How a nanobody's loops meet thiamine-phosphate synthase, one replacement at a time

The target here is thiamine-phosphate synthase from Bacillota, an enzyme of vitamin B1 synthesis; the sequence used may be a single domain of it. The binder is a nanobody of 125 residues. Every structure and every shift in binding described below was computed, not measured, so whether any of these designs really binds is unknown.

Target sequence: MTKEEHVKHLLEDPVYAIMGNEELCLGRSNMDVAKELIAAGVTIIQYREKHKKWRAKYEETKAIAQLCHDHNVTFIMNDSTDLAIACGADGIHVGQDDAPAQIVRQLAGPDVFIGVSTNTIDEMKQALADGADYVGFGPMFPTQSKKDADEVVTPEAKAYALHYELPVVTIGGVSLENIRSLYDEGFRSFAMISAIVGQKDIKGAVEKIRQTLGC

Starting nanobody: QVQLVESGGGSVQAGGSLRLSCAASGNTFRIRSMGWFRQGPGKEREGVASISISDGITYYTDSVKGRFTISQDNAKNTIYLQMNSLKPEDTAMYFCAGMLFAGLKVFRPEYFLYWGRGTQVTVSS

Computed backbone of the complex, before any changes:
Amino acid sequence: MTKEEHVKHLLEDPVYAIMGNEELCLGRSNMDVAKELIAAGVTIIQYREKHKKWRAKYEETKAIAQLCHDHNVTFIMNDSTDLAIACGADGIHVGQDDAPAQIVRQLAGPDVFIGVSTNTIDEMKQALADGADYVGFGPMFPTQSKKDADEVVTPEAKAYALHYELPVVTIGGVSLENIRSLYDEGFRSFAMISAIVGQKDIKGAVEKIRQTLGC
Amino acid sequence: QVQLVESGGGSVQAGGSLRLSCAASGNTFRIRSMGWFRQGPGKEREGVASISISDGITYYTDSVKGRFTISQDNAKNTIYLQMNSLKPEDTAMYFCAGMLFAGLKVFRPEYFLYWGRGTQVTVSS
């Protein structure tokens, strides 16, 4: 797949699905979750697993990456550049404490689709300078702690993000109840975990989101 | 699908003016910005001007600032490029393109998912 096709997958459908933590997926295996996401018509999937060792993640993600490729779905690896290359991921998503996008590009080549997590205008400027293909921008809403309100993106950062030079994927507290307000502000791509893979009926959850947004 | 159709190209002497139009049809409600690219003889395709559909904010590359004006008619799903004070170096195939986000300053062709066929502009000295 080309970078143009990944941009199409990122923007033509509002759903950016994050999976990988089986506890958050009602005990379903990551392979079964990937199959349900693909059956729901999701076109971009990030694998984000924080507890398994490298070899266990490799065996799982090699299989999931093949499944995604067979169905023309963009597969994004979270954090680990070496694992992304080894499993054949289309892209990698890194945070502010991970390898910067410039280094990911040097290691993985010119065609890798790189996303960077951002919260501030300065972080978005740096991600562009480092050669990111898109940014995650969040948290958009308070997520789990009393101090999360201090980490919610500022109104100034939101205004900047709406005219940012790269595609913006909103994340952090995004749900069926609040996604329409973000859409009305002008955001078009929404990263979600529990709102999608935390649901018993993944296909139904995706359909409700699309219907809510008029997609 | 989305279709973009350019018109208004032609030949003009240096110093002259032309107005390009790009009509969008189909499922256009998803387009957040539109712009013009151009490709001169033996050159790479380059950005010219862009406009955010929702708020009308515009951006111009340095080579055309003060000479070109991008505008829109939302009722007709059409954008325009008014080209004044034309120079021989403006000679190019001009392409209309559409994008699903409102980034205006980075003219990366891979981010523009919809393209017109182009209209030729020729400026003689």

Residues are numbered sequentially along each chain, not by an antibody scheme. The site on the target combines helix residues, including Lys3, Glu4, Val7, Lys8, Leu11 and His163, with loop residues such as Glu12, Asp133, Glu165, Leu166 and Pro167. It is a mixed surface, with greasy patches set among charged side chains. The nanobody's third loop, CDR3, supplies most of the contacts, helped by CDR1 and CDR2. Each mutant below is compared with the working design, meaning the best one so far, and a replacement is carried forward only if it is predicted to improve on that design.

Here's what Leu113→Gln does to this binder: it is predicted to keep affinity about unchanged. Leu113 sits in CDR3 and packs against the target's Lys8 and Glu12. Gln113 still lies against Lys8 but loses Glu12, and the binder's Arg30 drops its hydrogen bond to the backbone of Leu11. Perhaps a polar side chain is tolerated because its neighbors on the target are charged. The working design keeps Leu113.

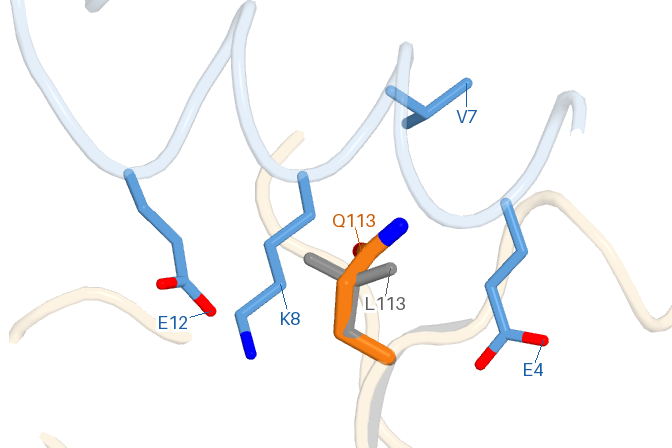
Close-up of Leu113→Gln, with the old side chain in gray, the new one in orange and the target's Glu4, Val7, Lys8 and Glu12 in blue. Dashes in these pictures mark polar contacts in a single prediction; a bond that most other predictions lack is treated as absent in the text.

When introduced into this binder, Gly103→Arg is predicted to impair binding to the target severely. Gly103, in CDR3, has no side chain and only grazes the target's His163, Tyr164 and Glu165. With arginine there, the modelling no longer settles on a trustworthy arrangement of the two proteins, so there are no new contacts to read. A long side chain may simply be too big for this spot. Gly103 stays.

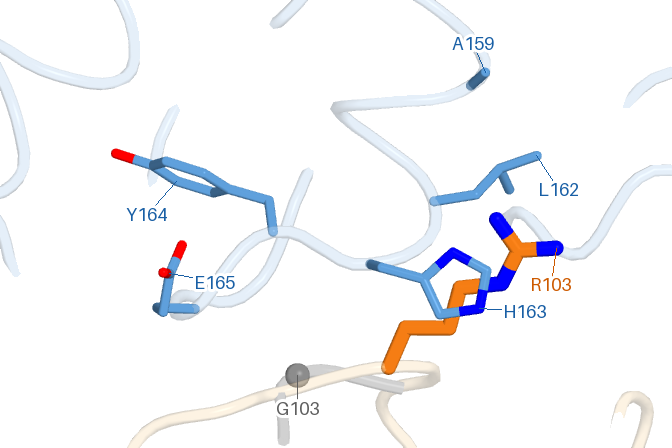
Close-up of Gly103→Arg, laid onto the earlier design's pose, with the target's Ala159, Leu162, His163, Tyr164 and Glu165.

Swapping in Leu100→Tyr will, by prediction, leave the binder a much weaker binder of the target. Leu100 is a CDR3 residue that packs on the target's Leu11 and Glu12. The tyrosine mutant gives no reliable pose, so its contacts can't be compared. Tyrosine is larger and more polar than leucine, and either difference could be the trouble. Leu100 is retained.

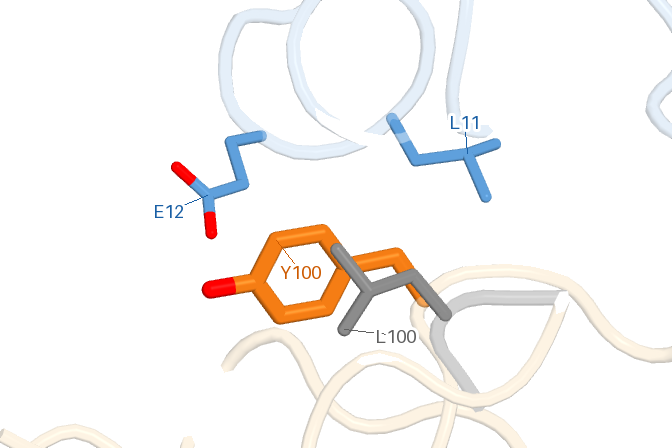
Close-up of Leu100→Tyr, with the target's Leu11 and Glu12.

Annotation for the binder: Val106→Thr is predicted to make it bind the target better. Val106, in CDR3, rests against the target's Glu165 and can offer it only a nonpolar surface. Thr106 is about the same size but carries a hydroxyl, and its side chain forms a hydrogen bond to the backbone of Glu165. That added polar contact is a plausible source of the gain. Thr106 joins the working design.

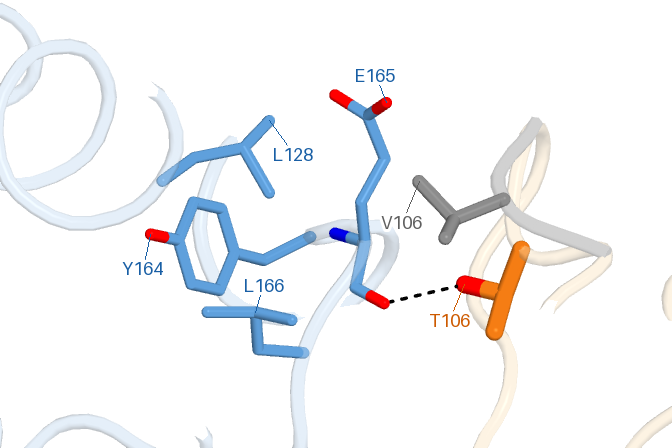
Close-up of Val106→Thr, with the target's Leu128, Tyr164, Glu165 and Leu166.

Tyr111→Trp / the target: predicted unfavorable. Tyr111, in CDR3, packs on the target's Val7, Leu166 and Pro167, and its side chain hydrogen-bonds to the backbone of Asp133. Trp111 keeps Val7 and Leu166 but loses both Pro167 and the hydrogen bond. Since tryptophan is also large and aromatic, the missing hydrogen bond probably matters. Tyr111 remains.

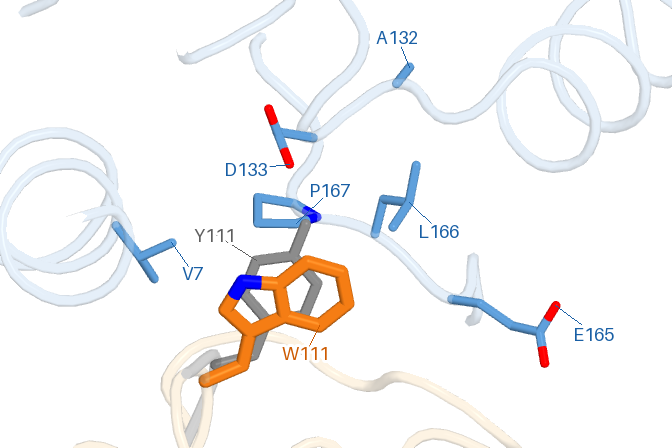
Close-up of Tyr111→Trp, with the target's Val7, Ala132, Asp133, Glu165, Leu166 and Pro167.

Here's what Arg32→Trp does to this binder: it is predicted to lower affinity sharply. Arg32 belongs to CDR1. It packs on the target's Gly186 and Arg188 and hydrogen-bonds to the backbone of Gly186, though its positive charge sits near that of Arg188. Trp32 removes the clash of charges and keeps the packing, while Leu113 gains contact with Leu11. What disappears is the hydrogen bond, which may be worth more than the charge relief. Arg32 stays in place.

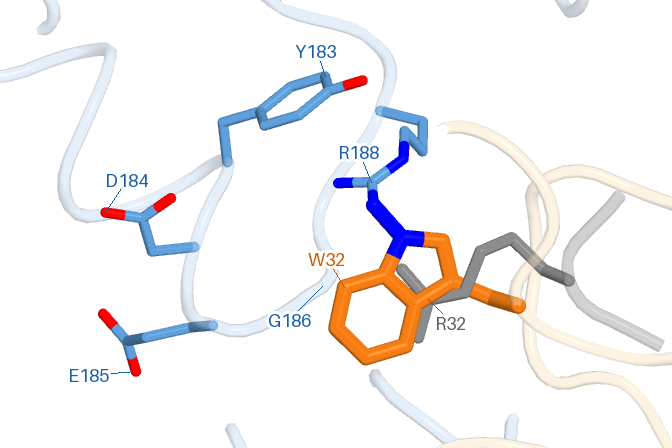
Close-up of Arg32→Trp, with the target's Tyr183, Asp184, Glu185, Gly186 and Arg188.

When introduced into this binder, Leu104→Ile is predicted to improve binding to the target. Leu104, in CDR3, packs on the target's His163; Ile104 has no lasting contact with the target at all. The two side chains are equally greasy and nearly the same size, so the contacts don't explain this gain. Ile104 is carried forward alongside Thr106.

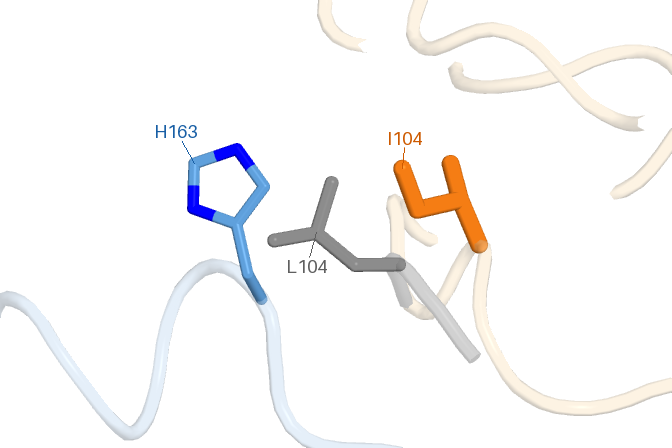
Close-up of Leu104→Ile, with the target's His163.

Swapping in Arg30→Thr will, by prediction, leave the binder a weaker binder of the target. In the working design, the side chain of Arg30, in CDR1, hydrogen-bonds to the backbone of the target's Glu12. Thr30 is much shorter and uncharged, and it makes no stable contact. The loss of that hydrogen bond is the likely reason. Arg30 is kept.

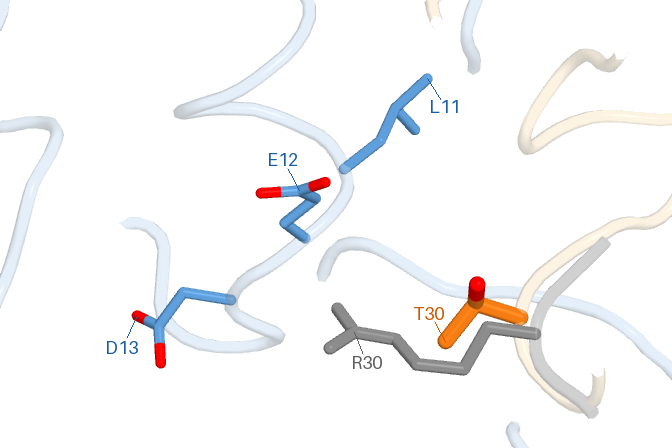
Close-up of Arg30→Thr, with the target's Leu11, Glu12 and Asp13.

Annotation for the binder: Gly103→Asn is predicted to make it bind the target far worse. This is the CDR3 glycine that skims past His163, Tyr164 and Glu165, now tried with a smaller, uncharged side chain than arginine. Once again the model finds no dependable pose. With both replacements faring so badly, the position may have little room for any side chain, whatever its charge. Gly103 stays.

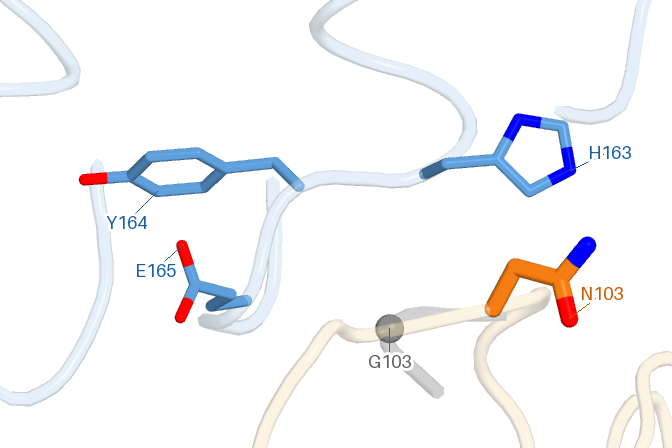
Close-up of Gly103→Asn, laid onto the earlier design's pose, with the target's His163, Tyr164 and Glu165.

Ser52→Arg / the target: predicted favorable. Ser52 is in CDR2, where its small side chain hardly meets the target's His163. Arg52 is long enough to pack on that histidine. Nearby, Ala102 also packs on His163, and the backbones of Ile104 and Lys105 each hydrogen-bond to Glu165, while Asp55 gives up its hydrogen bond to His163. The extra reach of arginine probably helps, though its share can't be separated from those other shifts. Arg52 enters the working design.

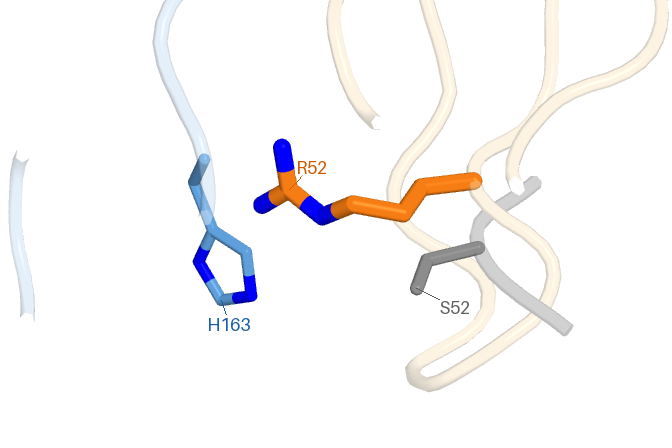
Close-up of Ser52→Arg, with the target's His163.

Here's what Tyr114→Lys does to this binder: it is predicted to keep affinity about the same. Tyr114, in CDR3, hydrogen-bonds to the target's Glu12. Lys114 brings a positive charge to the same acidic residue and forms a salt bridge. One polar partnership replaces another, which may be why the two come out level. The working design keeps Tyr114.

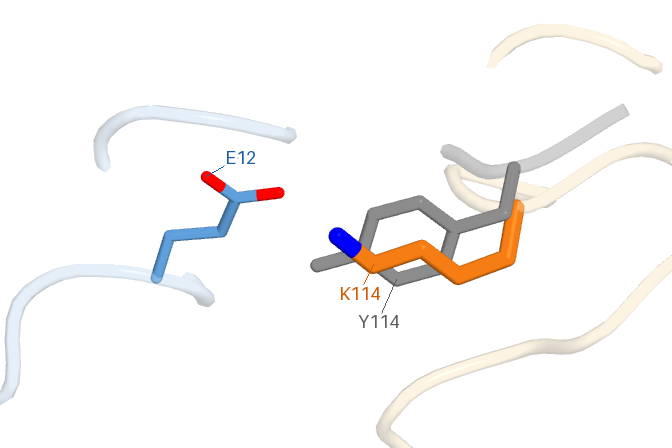
Close-up of Tyr114→Lys, with the target's Glu12.

When introduced into this binder, Glu110→Tyr is predicted to improve binding to the target. Glu110, in CDR3, packs on the target's Glu4, placing two negative charges close together. Tyr110 spreads across Lys3, Glu4 and Val7 and hydrogen-bonds to Asp133, and the side chain of Arg108 now hydrogen-bonds to the backbone of Ala132. A broad aromatic ring with a hydroxyl seems to suit this mixed patch better than a negative charge. Tyr110 is carried forward.

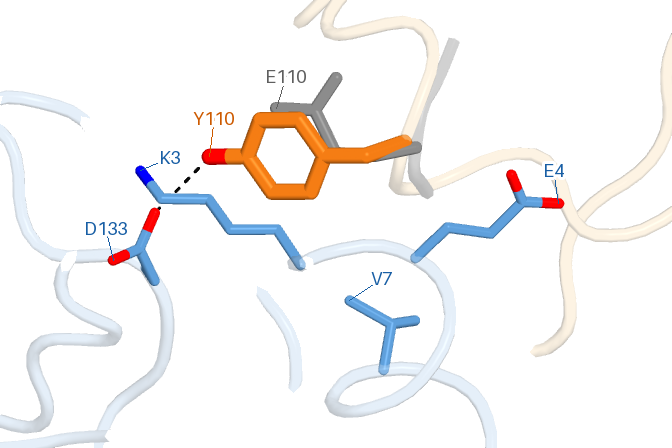
Close-up of Glu110→Tyr, with the target's Lys3, Glu4, Val7 and Asp133.

Swapping in Phe101→Ile will, by prediction, leave the binder about as good a binder of the target. Phe101, in CDR3, packs on the target's Leu11, Glu165, Leu166 and Pro167. Ile101 gives up only Glu165, and Thr106 gains hydrogen bonds to that same residue through both its backbone and its side chain. Isoleucine is smaller but still greasy, which probably suffices against the nonpolar neighbors. Phe101 remains in the working design.

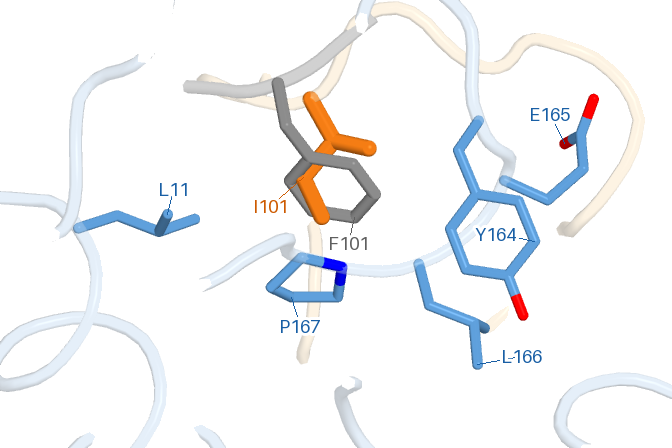
Close-up of Phe101→Ile, with the target's Leu11, Tyr164, Glu165, Leu166 and Pro167.

Annotation for the binder: Tyr110→Ala is predicted to make it bind the target worse. The small Ala110 touches only Glu4, giving up Lys3, Val7 and the hydrogen bond to Asp133. Arg108 also loses its hold on the backbone of Ala132, although the backbone of Thr106 gains a hydrogen bond to Glu165. Alanine has no negative charge either, so relief from charge alone doesn't account for tyrosine's advantage; its larger contact likely contributes. Tyr110 stays.

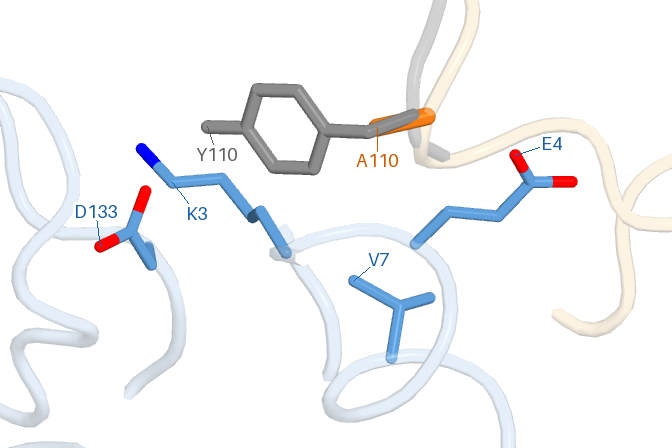
Close-up of Tyr110→Ala, with the target's Lys3, Glu4, Val7 and Asp133.

Phe29→Ser / the target: no appreciable effect predicted. Phe29 is in CDR1 but has no stable contact with the target, and neither does Ser29. Exchanging a large aromatic side chain for a small polar one therefore changes nothing at the interface itself, in keeping with the level result. Phe29 is left as it was.

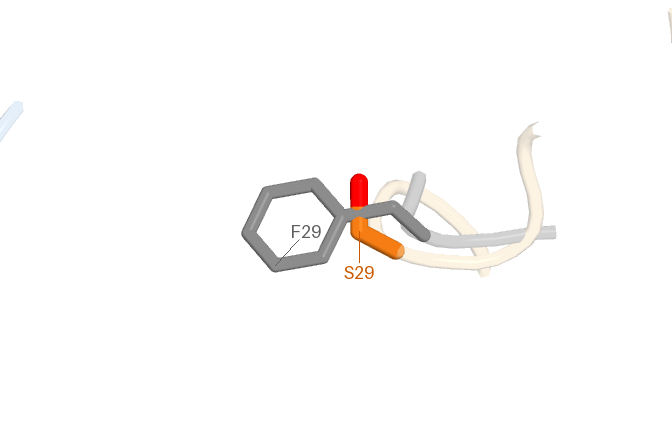
Close-up of Phe29→Ser, where no target residue is close enough to be drawn.

Here's what Leu113→Met does to this binder: it is predicted to leave affinity about where it was. In the current working design, Leu113 packs on the target's Val7, Lys8 and Glu12. Met113 keeps Val7 and Lys8 but loses Glu12, and Tyr114 drops its hydrogen bond to Glu12. Methionine is another flexible, nonpolar side chain, so much of the original character survives. Leu113 is kept.

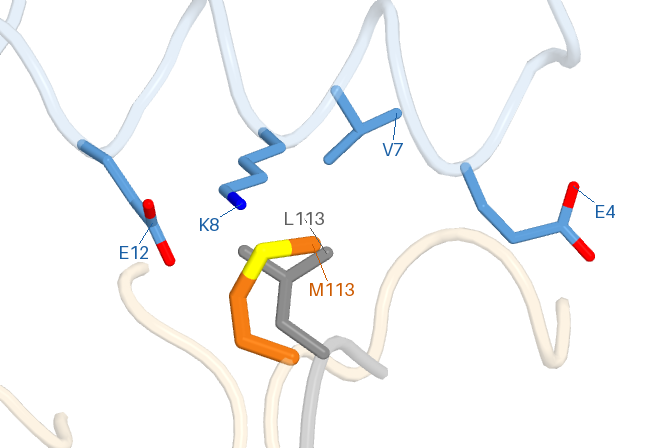
Close-up of Leu113→Met, with the target's Glu4, Val7, Lys8 and Glu12.

When introduced into this binder, Tyr110→Gln is predicted to impair binding to the target. Gln110 is polar and uncharged, yet it packs only on Glu4; the contacts with Lys3 and Val7 and the hydrogen bond to Asp133 are gone. Being polar is apparently not enough here without the reach and ring of tyrosine. Tyr110 remains.

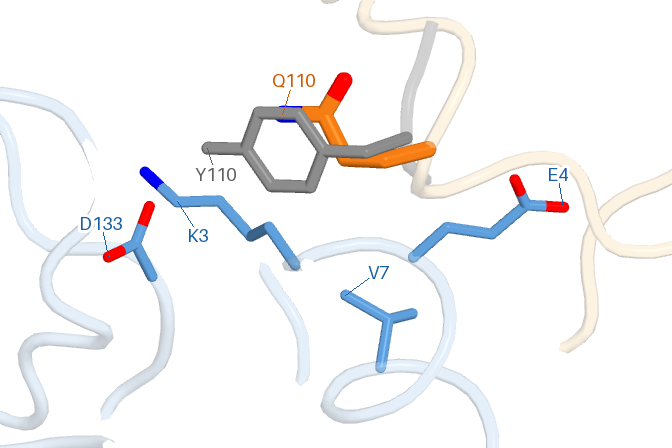
Close-up of Tyr110→Gln, with the target's Lys3, Glu4, Val7 and Asp133.

Swapping in Arg52→Asn will, by prediction, leave the binder a weaker binder of the target. Arg52 packs on the target's His163 from CDR2, whereas the shorter Asn52 scarcely reaches it. That fits the idea that length matters at this position, since serine, also short, was the weaker choice too. Arg52 stays.

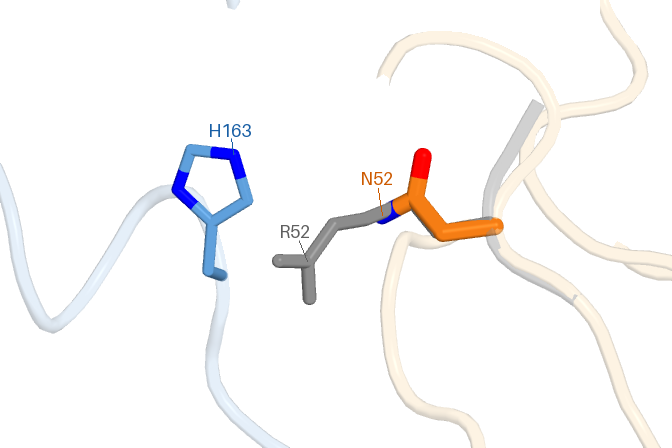
Close-up of Arg52→Asn, with the target's His163.

The best design overall therefore carries four replacements, Val106→Thr + Leu104→Ile + Ser52→Arg + Glu110→Tyr, and is predicted to bind far better than the starting nanobody.

Final nanobody: QVQLVESGGGSVQAGGSLRLSCAASGNTFRIRSMGWFRQGPGKEREGVASIRISDGITYYTDSVKGRFTISQDNAKNTIYLQMNSLKPEDTAMYFCAGMLFAGIKTFRPYYFLYWGRGTQVTVSS

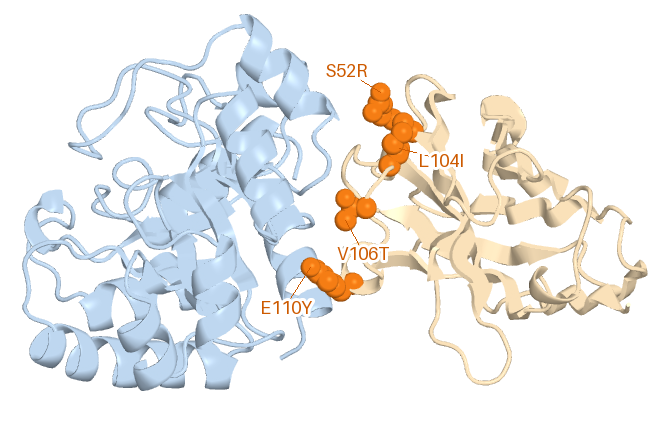
The whole final complex, with the target in pale blue, the binder in pale orange and the side chains that differ from the start as orange spheres.

What does this target want from a binder? The predictions favor a CDR3 that matches its greasy and polar patches in turn. Toward Leu11, Leu166 and Pro167, they favor leucine at 100 and a nonpolar side chain at 101, where phenylalanine and isoleucine come out level. At 110 and 111 they favor tyrosine, which combines a broad ring with hydrogen bonding around Asp133. Glutamate, alanine and glutamine all do worse at 110, and tryptophan does worse at 111.

Around Glu165, threonine is favored over valine at 106. Isoleucine is favored over leucine at 104, for reasons the contacts leave open. Position 103 is best left as glycine, since both side chains tried there are heavily penalized. In CDR2, a long arginine at 52 that reaches His163 is preferred to serine or asparagine. In CDR1, arginine is favored at 30, where it holds the backbone near Glu12, and at 32, despite the nearby Arg188. The final model no longer shows Arg32's hydrogen bond to Gly186, so the reason for keeping it is less certain.

Other positions are more forgiving. Leucine, glutamine and methionine perform alike at 113, as do tyrosine and lysine at 114, beside the acidic Glu12. Position 29 lies away from the target and offers little to gain from the one change tried. On these predictions, the things to avoid are bulk at 103, a negative charge next to Glu4, and short side chains where tyrosine or arginine now makes the contact.